The target is FAD assembly factor SdhE from Reinekea, possibly one domain of it: MLELDVILLPFTEKRYRDLSPEDQRDYHALINCEDQDLFNWFMEKAVCPDPSIRRMVNLVLEHARQG

The starting antibody has a heavy chain (H:) and a light chain (L:), each numbered sequentially from its first residue: VH: QVQLQQSGAELVKPGASVKLSCKASGYDFEEGNHQWVKQRPGQGLEWIGEISQLLRVINYNQKFKGKATLTVDTSSSTAYMQLSSLTSEDSAVYYCANLLEGVVYWGQGTTLTVSS VL: DVVMTQTPLSLPVSLGDQASISCRSSQSLLDSKGDTALHWYLQKPGQSPKLLIYKVSNRFSGVPDRFSGSGSGTDFTLKISRVEAEDLGVYFCSQIGYTPDTFGGGTKLEIK

The two are predicted to dock like this:
């Protein structure tokens, strides 16, 4: 989904290697979610109930706000 | 806390364009999903579209493609909607809204009257 | 598009009565994580919609506990246990989980 690439690719390229192994595992869980769920979470339409995935959503959003 | 202040009522002629504004406060403007909704008298609510700065997304309801253009100005924390080629069918109250964590926050509405 | 159907269109009540409003969606609103972006609003004349209930059953800040929401999948209900004069107006449901966002047609709560 092209819209998801706008926010996920910069995070993957610039932040992923600096994440802890636990955070890298949680990031993989995030990107394996359904595209519609990812879209709704990033678009503020919903909040993921899983705390570990919600934390990763927030890290990606925080990185996007840098630019 | 979260507040959306919309521009004042507009009276315009058919064929003109108008740009409605929605000034946000109480949250980080860049993280918002800013939306617009139309309500004609005696009719329900119609979703016009949404704009997200972080995802660089602008989605329109198919009914409003070519009618509405959504933009944002981050420096003034203001969302805009331009309506073009106005007709009497565009006379309505227009609401802006913002989504944060699944919760919708509404502006007070702007009345647009298109009259010859 | 997800079609939202509200019943009844008009609901005349006496003050102190219980009121119940139904909202049905043309497809399940349940997402893959078990959440549902179904919201209820009250709109009084000359005002913007005001959020009452979000995500089916959660009361928004400042909303009295006489308001409750329930339902799942495609069938949702808003209940008012004891109607007060300030509750009069038009109620509508909405879904925001599936683009485009869509709204129910509204239910006018009025004194009989």
């Amino acid at each position: 989904m092209l819209e998801l690439d706008v926010i996920l690719l910069p995070f993957t390229e610039k932040r992923y290697r600096d994440l802890s192994p636990e955070d890298q595992r949680d990031y993989h869980a995030l990107i394996n979610c359904e595209d519609q769920d990812l879209f709704n979470w990033f678009m503020e339409k919903a909040v993921c109930p899983d705390p570990s995935i919600r934390r990763m959503v927030n890290l990606v959003l925080e990185h996007a706000r840098q630019g | 806390q979260v507040q959306l202040q919309q521009s004042g009522a507009e009276l315009v002629k058919p064929g003109a364009s108008v740009k409605l504004s929605c000034k946000a406060s109480g949250y980080d403007f860049e993280e918002g999903n800013h939306q617009w909704v139309k309500q004609r008298p005696g009719q329900g609510l119609e979703w016009i579209g949404e704009i997200s700065q972080l995802l660089r997304v602008i989605n329109y309801n198919q009914k409003f493609k070519g009618k509405a253009t959504l933009t944002v100005d981050t420096s003034s924390s203001t969302a805009y909607m331009q309506l073009s080629s106005l007709t009497s069918e565009d006379s309505a109250v227009y609401y802006c809204a913002n989504l944060l964590e699944g919760v919708v926050y509404w502006g007070q509405g702007t009345t647009l009257t298109v009259s010859s | 598009d997800v079609v939202m159907t509200q019943t009844p269109l008009s609901l005349p009540v006496s003050l102190g009565d219980q009121a119940s409003i139904s909202c049905r969606s043309s497809q399940s609103l349940l997402d893959s994580k078990g959440d549902t972006a179904l919201h209820w609003y009250l709109q009084k004349p000359g005002q913007s919609p005001k959020l009452l209930i979000y995500k089916v059953s959660n009361r928004f800040s400042g909303v009295p506990d006489r308001f409750s929401g329930s339902g799942s999948g495609t069938d949702f209900t808003l209940k008012i246990s004891r109607v007060e004069a300030e509750d009069l107006g038009v109620y509508f449901c909405s879904q925001i989980g599936y683009t485009p966002d869509t709204f129910g047609g509204g239910t006018k709560l009025e004194i009989k």

No laboratory binding data support anything below; every structure, contact and ranking is a computed prediction.

## Positions 55 and 56 of CDR-H2

What happens when the first variant carries H:Leu55→Phe + H:Arg56→Asp?

It ranks far lower than the parent, which stays unchanged. In the parent, H:Leu55 rests against the target's Phe39, Phe42 and Met43, while H:Arg56 lies along the target's Val6. The variant has no dependable predicted placement, so its new contacts cannot be read. A short, charged Asp is probably a poor partner for nonpolar Val6, but the pair does not show which substitution does the harm.

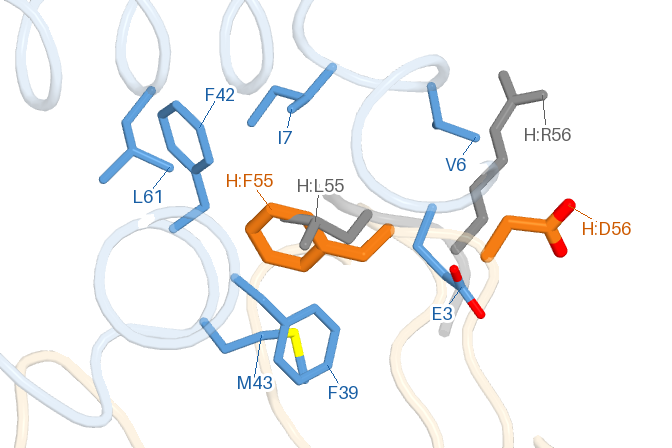
H:Leu55→Phe and H:Arg56→Asp, with old side chains gray, new ones orange, and the target's Glu3, Val6, Ile7, Phe39, Phe42, Met43 and Leu61 blue. In every panel, a dashed line is a polar contact in that particular model; the text counts only contacts that most of the models share.

## Positions 101 of CDR-H3 and 99 of CDR-L3

How does the parent respond to H:Glu101→Ile + L:Thr99→Arg?

Far lower is where this variant ranks, and neither substitution is kept. H:Glu101 uses its backbone to hydrogen-bond the target's Glu44 and also packs against the target's Val47. L:Thr99 hydrogen-bonds the target's Lys45. With both changed, the binder's position is no longer predicted reliably. One likely problem is that Arg brings a second positive charge close to Lys45, though the Ile may share the blame.

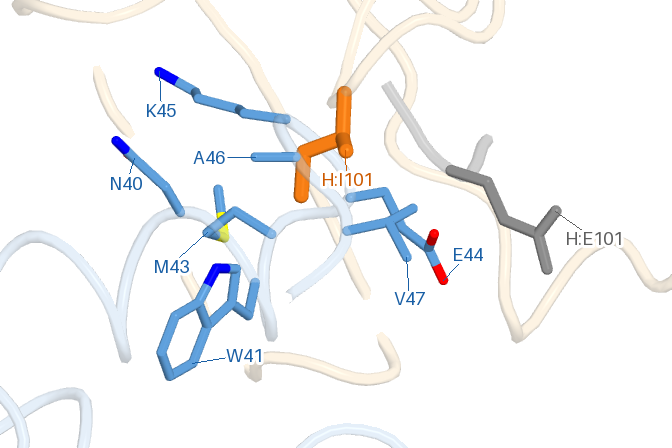
H:Glu101→Ile, the variant laid onto the parent's pose, with the target's Asn40, Trp41, Met43, Glu44, Lys45, Ala46 and Val47.

## Positions 28 of CDR-H1 and 52 of CDR-H2

Can the heavy chain take H:Asp28→Gly + H:Ser52→Pro?

The prediction puts this variant far lower than the parent, which carries on as before. H:Asp28 forms a salt bridge with the target's Arg65, and H:Ser52 sits against the target's Met43. Gly has no charge to offer Arg65, which may contribute. Since the new complex has no trustworthy pose and two positions change together, the cause remains open.

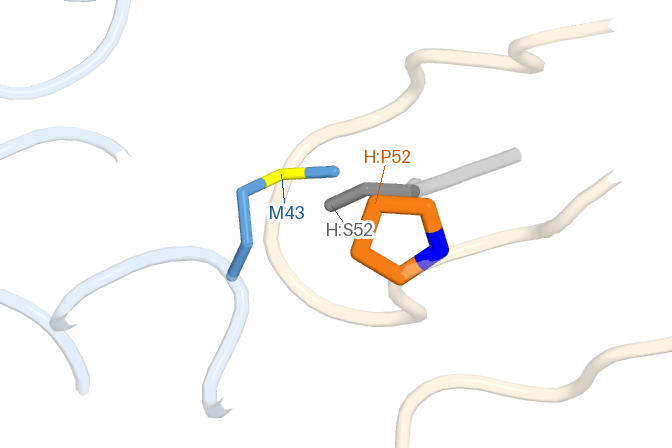
H:Ser52→Pro beside the target's Met43.

## Positions 33 of CDR-H1 and 56 of CDR-H2

What if the variant combines H:Asn33→Val + H:Arg56→Gly?

It ranks far lower, leaving the parent in place. The side chain of H:Asn33 hydrogen-bonds the backbone of the target's Met43 and also packs on that residue; H:Arg56 covers the target's Val6. Val cannot replace the hydrogen bond, and Gly has no side chain to lay over Val6. Either loss could matter, and the variant's uncertain pose does not separate them.

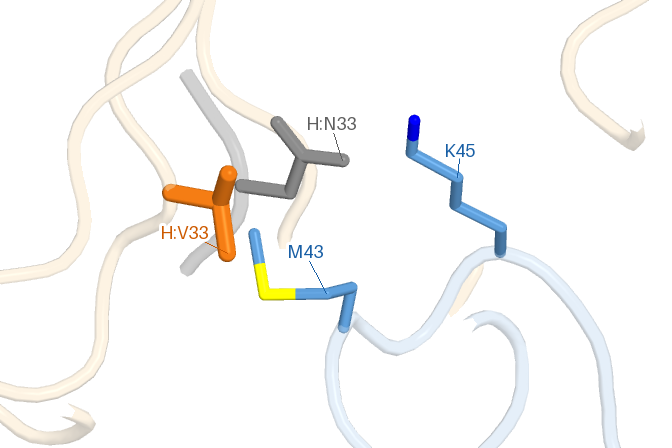
H:Asn33→Val beside the target's Met43 and Lys45.

## Position 102 of CDR-H3

Does H:Gly102→Val, made alone, suit the loop facing the target's Glu44?

This variant ranks lower, so Gly stays in the parent. The hydrogen bond between the backbones of residue H:102 and the target's Glu44 survives, and Val even gains packing on the target's Lys45 and Ala46. Elsewhere, however, H:Glu101 loses its packing on Val47 and L:Ile96 loses its packing on Lys45. The added bulk probably disturbs these neighbors, costing more than the new contacts return.

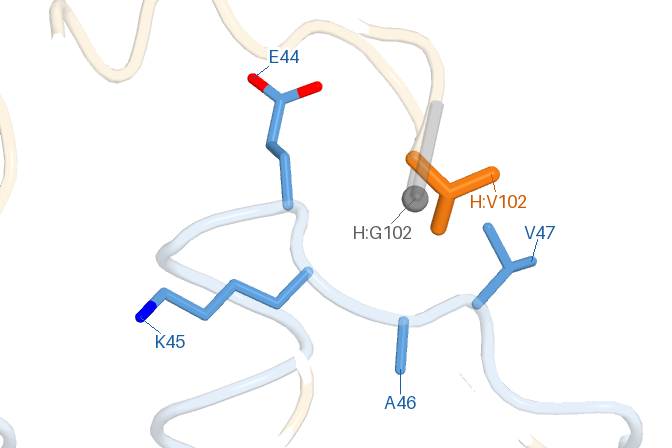
H:Gly102→Val with the target's Glu44, Lys45, Ala46 and Val47.

## Positions 28 and 52, with polar replacements

Are milder replacements accepted, as in H:Asp28→Asn + H:Ser52→Thr?

Again the variant ranks lower, though not by as wide a margin as the Gly and Pro pair, and the parent is retained. At the start of this comparison, H:Asp28 still pairs with the target's Arg65 and H:Ser52 still touches the target's Met43. Asn is polar but uncharged, so it cannot keep the salt bridge. That may play a part, yet the variant's contacts are not reliably predicted and Thr could be responsible instead.

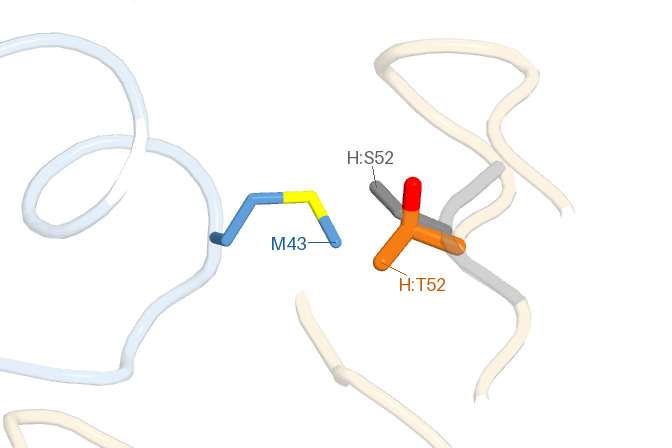
H:Ser52→Thr beside the target's Met43.

## Positions 33 of CDR-H1 and 32 of CDR-L1

What follows from changing one residue in each chain, H:Asn33→Asp + L:Ser32→Lys?

A far lower ranking follows, and the parent does not change. H:Asn33 is the residue whose side chain bonds to the backbone of the target's Met43, while L:Ser32 hydrogen-bonds the target's Asp37. Lys might be expected to attract Asp37, but opposite charge evidently does not rescue this pair. No firm pose is available to show why, and the two effects cannot be told apart.

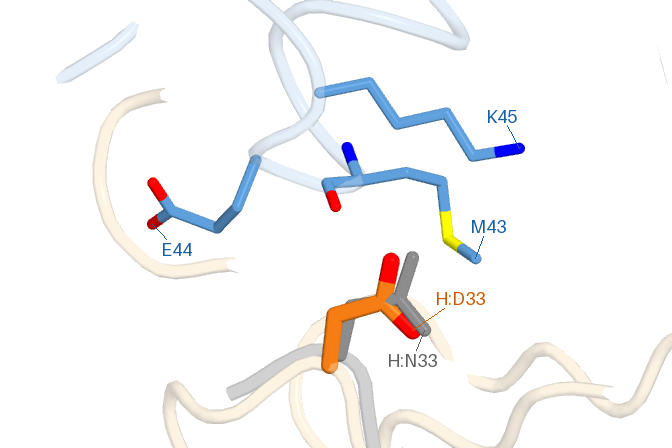
H:Asn33→Asp, the variant laid onto the parent's pose, with the target's Met43, Glu44 and Lys45.

## Position 101 of CDR-L3

How much depends on the acid at this position when L:Asp101→Pro is the only substitution?

A great deal, according to the prediction: the variant ranks far lower, and Asp remains in the parent. L:Asp101 forms a salt bridge with the target's Lys45. Pro carries no charge, so it cannot answer this lysine, and that is the likeliest reason for the fall. The placement of the altered binder is itself uncertain.

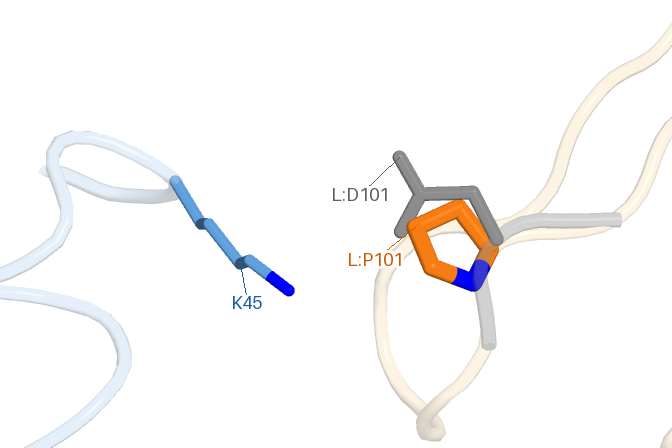
L:Asp101→Pro, the variant laid onto the parent's pose, with the target's Lys45.

## Position 57 of CDR-H2

Would a larger hydrophobic side chain, H:Val57→Phe, fill this site better?

No; the variant ranks far lower and the parent keeps its Val. H:Val57 packs on the target's Glu3, Phe39 and Met43, a largely nonpolar setting where Phe might look welcome. The difficulty is more likely size than polarity, since Phe is also hydrophobic but much bulkier. Without a settled pose for the variant, that stays an inference.

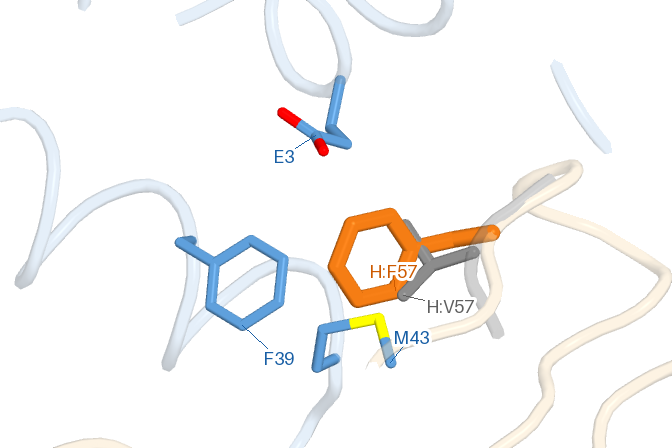
H:Val57→Phe with the target's Glu3, Phe39 and Met43.

## Position 28 of CDR-H1

What does H:Asp28→Pro do when nothing else changes?

The variant ranks level with the parent, and the substitution is not carried forward. Pro has no lasting contact with the target, so the salt bridge from H:Asp28 to the target's Arg65 disappears. Meanwhile H:Glu30 comes to pack on Arg65, which may offset the loss. The salt bridge therefore looks useful but dispensable, and its absence alone is a weak explanation for the earlier pairs that changed this position.

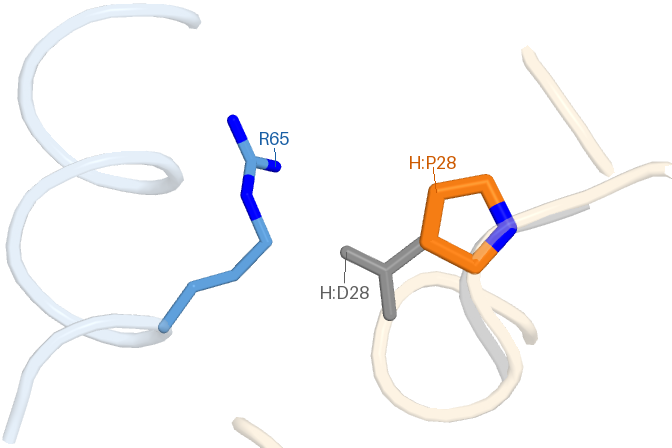
H:Asp28→Pro beside the target's Arg65.

## Position 97 of CDR-L3

Is there room for a side chain here, as L:Gly97→Gln would require?

There is: the variant ranks higher and becomes the new parent. The backbone of L:Gly97 hydrogen-bonds the target's Asn40, and the backbone of L:Gln97 does the same. The other recorded change is in CDR-L1, where L:Asp35 now packs on the target's Pro49. These contacts only partly account for the gain, because the Gln side chain shows no clear contact of its own.

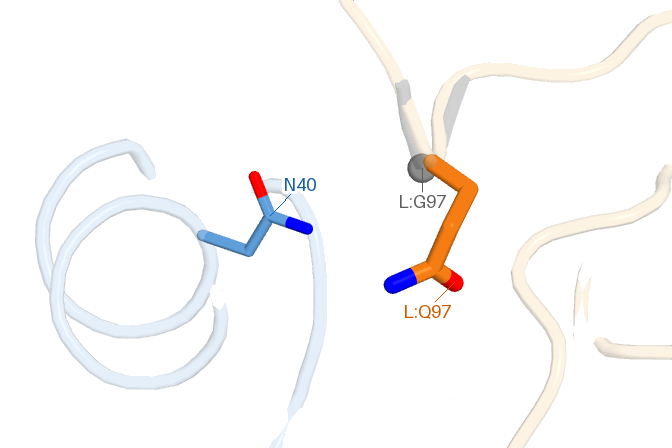
L:Gly97→Gln beside the target's Asn40.

## Positions 101 of CDR-H3 and 96 of CDR-L3

With L:Gln97 now in the parent, what comes of H:Glu101→Gly + L:Ile96→Tyr?

The pair ranks lower, and neither substitution is adopted. At position 101 the backbone hydrogen bond to the target's Glu44 remains, but packing on the target's Val47 goes. Tyr keeps Ile's contact with the target's Lys45 and adds Ala46, and H:Val57 still packs on Phe39. Against that, L:Thr99 loses its hydrogen bond to Lys45. The lost contacts probably outweigh the new ones, with no way to apportion the effect.

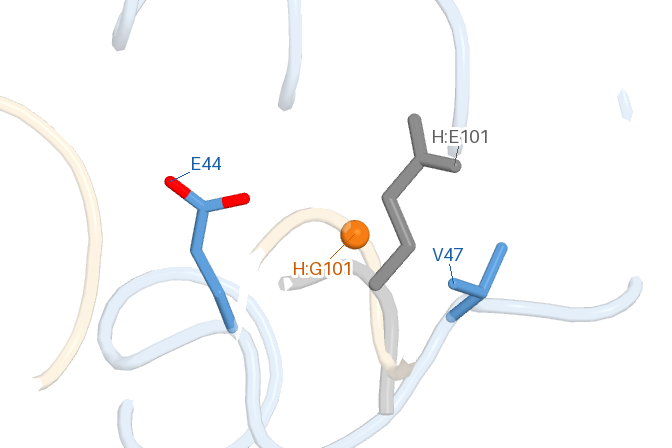
H:Glu101→Gly with the target's Glu44 and Val47.

## Position 32 of CDR-L1

Does a basic residue by itself, L:Ser32→Arg, pair well with the target's acids?

It ranks far lower, so the parent keeps Ser. L:Ser32 hydrogen-bonds the target's Asp37, whereas Arg makes only marginal contact with the target's Glu34 and Asp37. The packing of L:Asp35 on Pro49 is lost too. Charge alone would favor Arg here, so its much greater size is the more plausible obstacle, and the same reading fits the earlier pair containing Lys.

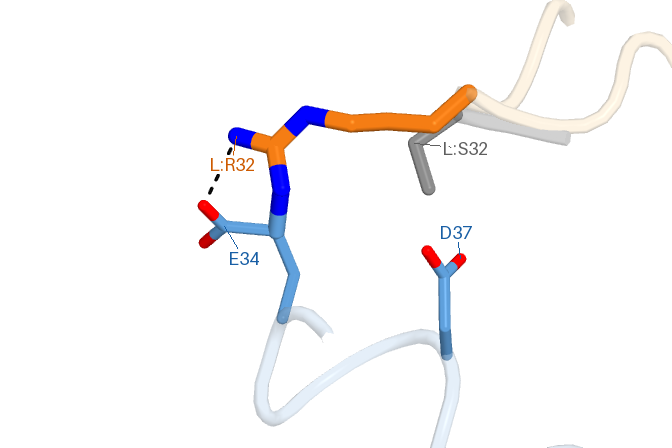
L:Ser32→Arg with the target's Glu34 and Asp37.

## Position 102 of CDR-H3, with a charged residue

What becomes of the tight glycine site under H:Gly102→Arg?

The variant ranks far lower, and the parent's Gly is retained. In the parent, H:Gly102 and the target's Glu44 share a backbone-to-backbone hydrogen bond. The model gives no secure position for the Arg variant, so the fate of that bond is unknown. Bulk is the simplest inference, consistent with the smaller drop for Val, although a positive charge near the target's Lys45 may add to it.

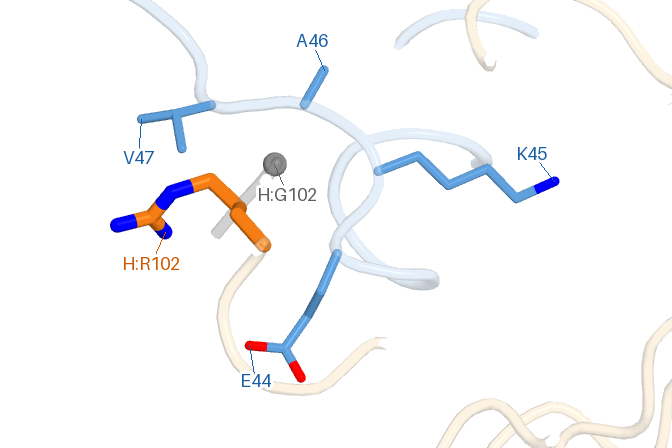
H:Gly102→Arg with the target's Glu44, Lys45, Ala46 and Val47.

## Positions 31 of CDR-H1 and 35 of CDR-L1

What changes with H:Glu31→Phe + L:Asp35→Glu?

This variant ranks higher, and both substitutions enter the parent. H:Glu31 has a salt bridge with the target's Arg65 but also lies near the target's Glu44, which carries the same charge. Phe gives up the salt bridge and packs on the target's Leu61 and Arg65. H:Glu30 joins it on Arg65, while H:Leu55 loses Phe39. In the light chain, Glu packs on Pro49 just as Asp does. Relief from like charge plus a nonpolar partner for Leu61 probably helps, but the gain belongs to the pair.

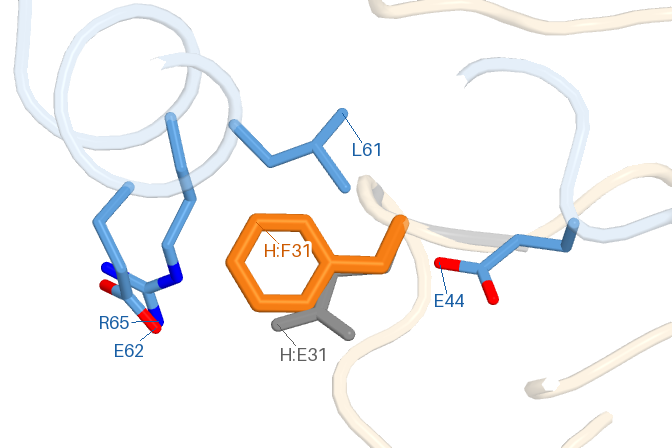
H:Glu31→Phe with the target's Glu44, Leu61, Glu62 and Arg65.

## Position 33 of CDR-L1

Which serves better beside the target's Trp41, the parent's lysine or the aromatic ring of L:Lys33→Phe?

The ring does: this variant ranks higher and is the new parent. L:Lys33 already packs on the target's Trp41, Cys48 and Pro49. Phe keeps all three and extends to Cys33 and Ile53. The neighborhood is mostly nonpolar, so an uncharged aromatic side chain likely suits it better than a charged one. As the only substitution, it can take the credit for this predicted gain.

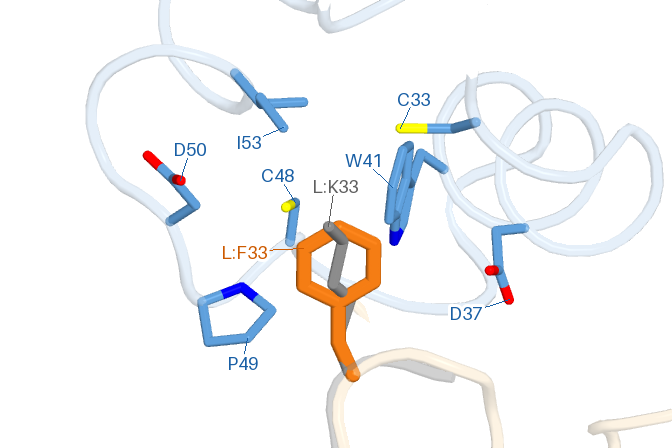
L:Lys33→Phe with the target's Cys33, Asp37, Trp41, Cys48, Pro49, Asp50 and Ile53.

## Position 100 of CDR-H3

Does the shape of an aliphatic side chain matter in H:Leu100→Ile?

Hardly at all, it seems: the two designs rank about the same, and the parent keeps Leu. Both residues only graze the target's Glu44. Leu and Ile are alike in size and polarity, so a neutral result is unsurprising at a position with so little contact.

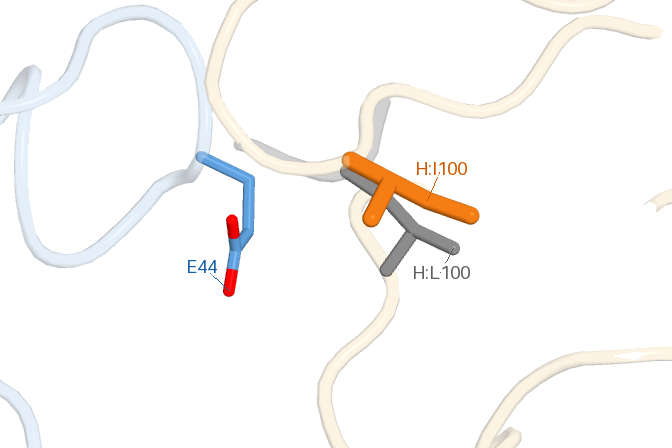
H:Leu100→Ile beside the target's Glu44.

## The design that remains

Which design stands best now? It is the parent carrying H:Glu31→Phe, L:Lys33→Phe, L:Asp35→Glu and L:Gly97→Gln, and it is predicted to rank far higher than the starting antibody: VH: QVQLQQSGAELVKPGASVKLSCKASGYDFEFGNHQWVKQRPGQGLEWIGEISQLLRVINYNQKFKGKATLTVDTSSSTAYMQLSSLTSEDSAVYYCANLLEGVVYWGQGTTLTVSS VL: DVVMTQTPLSLPVSLGDQASISCRSSQSLLDSFGETALHWYLQKPGQSPKLLIYKVSNRFSGVPDRFSGSGSGTDFTLKISRVEAEDLGVYFCSQIQYTPDTFGGGTKLEIK

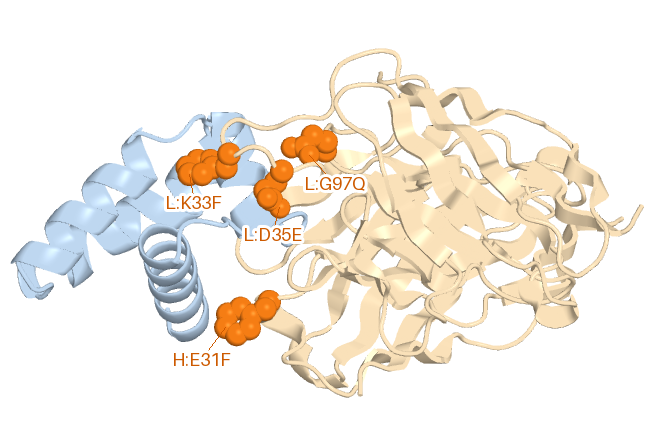
The whole final complex, with the target pale blue, the binder pale orange, and the side chains that differ from the start shown as orange spheres.

## What this target asks of a binder

What do the predictions favor? Nonpolar side chains for the nonpolar patches come first. The clearest case is L:33, where Phe spreads over the target's Cys33, Trp41, Cys48, Pro49 and Ile53. Phe at H:31, against Leu61 and Arg65, also looks favorable, though it arrives together with L:Asp35→Glu.

Size needs care. H:57 favors compact Val over Phe beside Glu3 and Met43, and H:102 favors Gly, with larger residues ranking lower. L:97 is different, accepting Gln while its backbone holds Asn40.

The target's Lys45 calls for acids. L:Asp101 supplies one, and replacing it with Pro is costly; H:Glu50 supplies another but is never varied. Positive charge nearby is best avoided, although the evidence from L:Thr99→Arg is confounded by its partner. At L:32, small Ser suits Asp37 better than long basic residues do, despite their opposite charge.

H:Asn33, H:Ser52, H:Leu55, H:Arg56 and H:Glu101 are sensible to keep, but more tentatively, because they change only in pairs. An acid at H:28 can pair with Arg65, yet Pro ranks level there, so that position has some freedom, as H:100 does between Leu and Ile.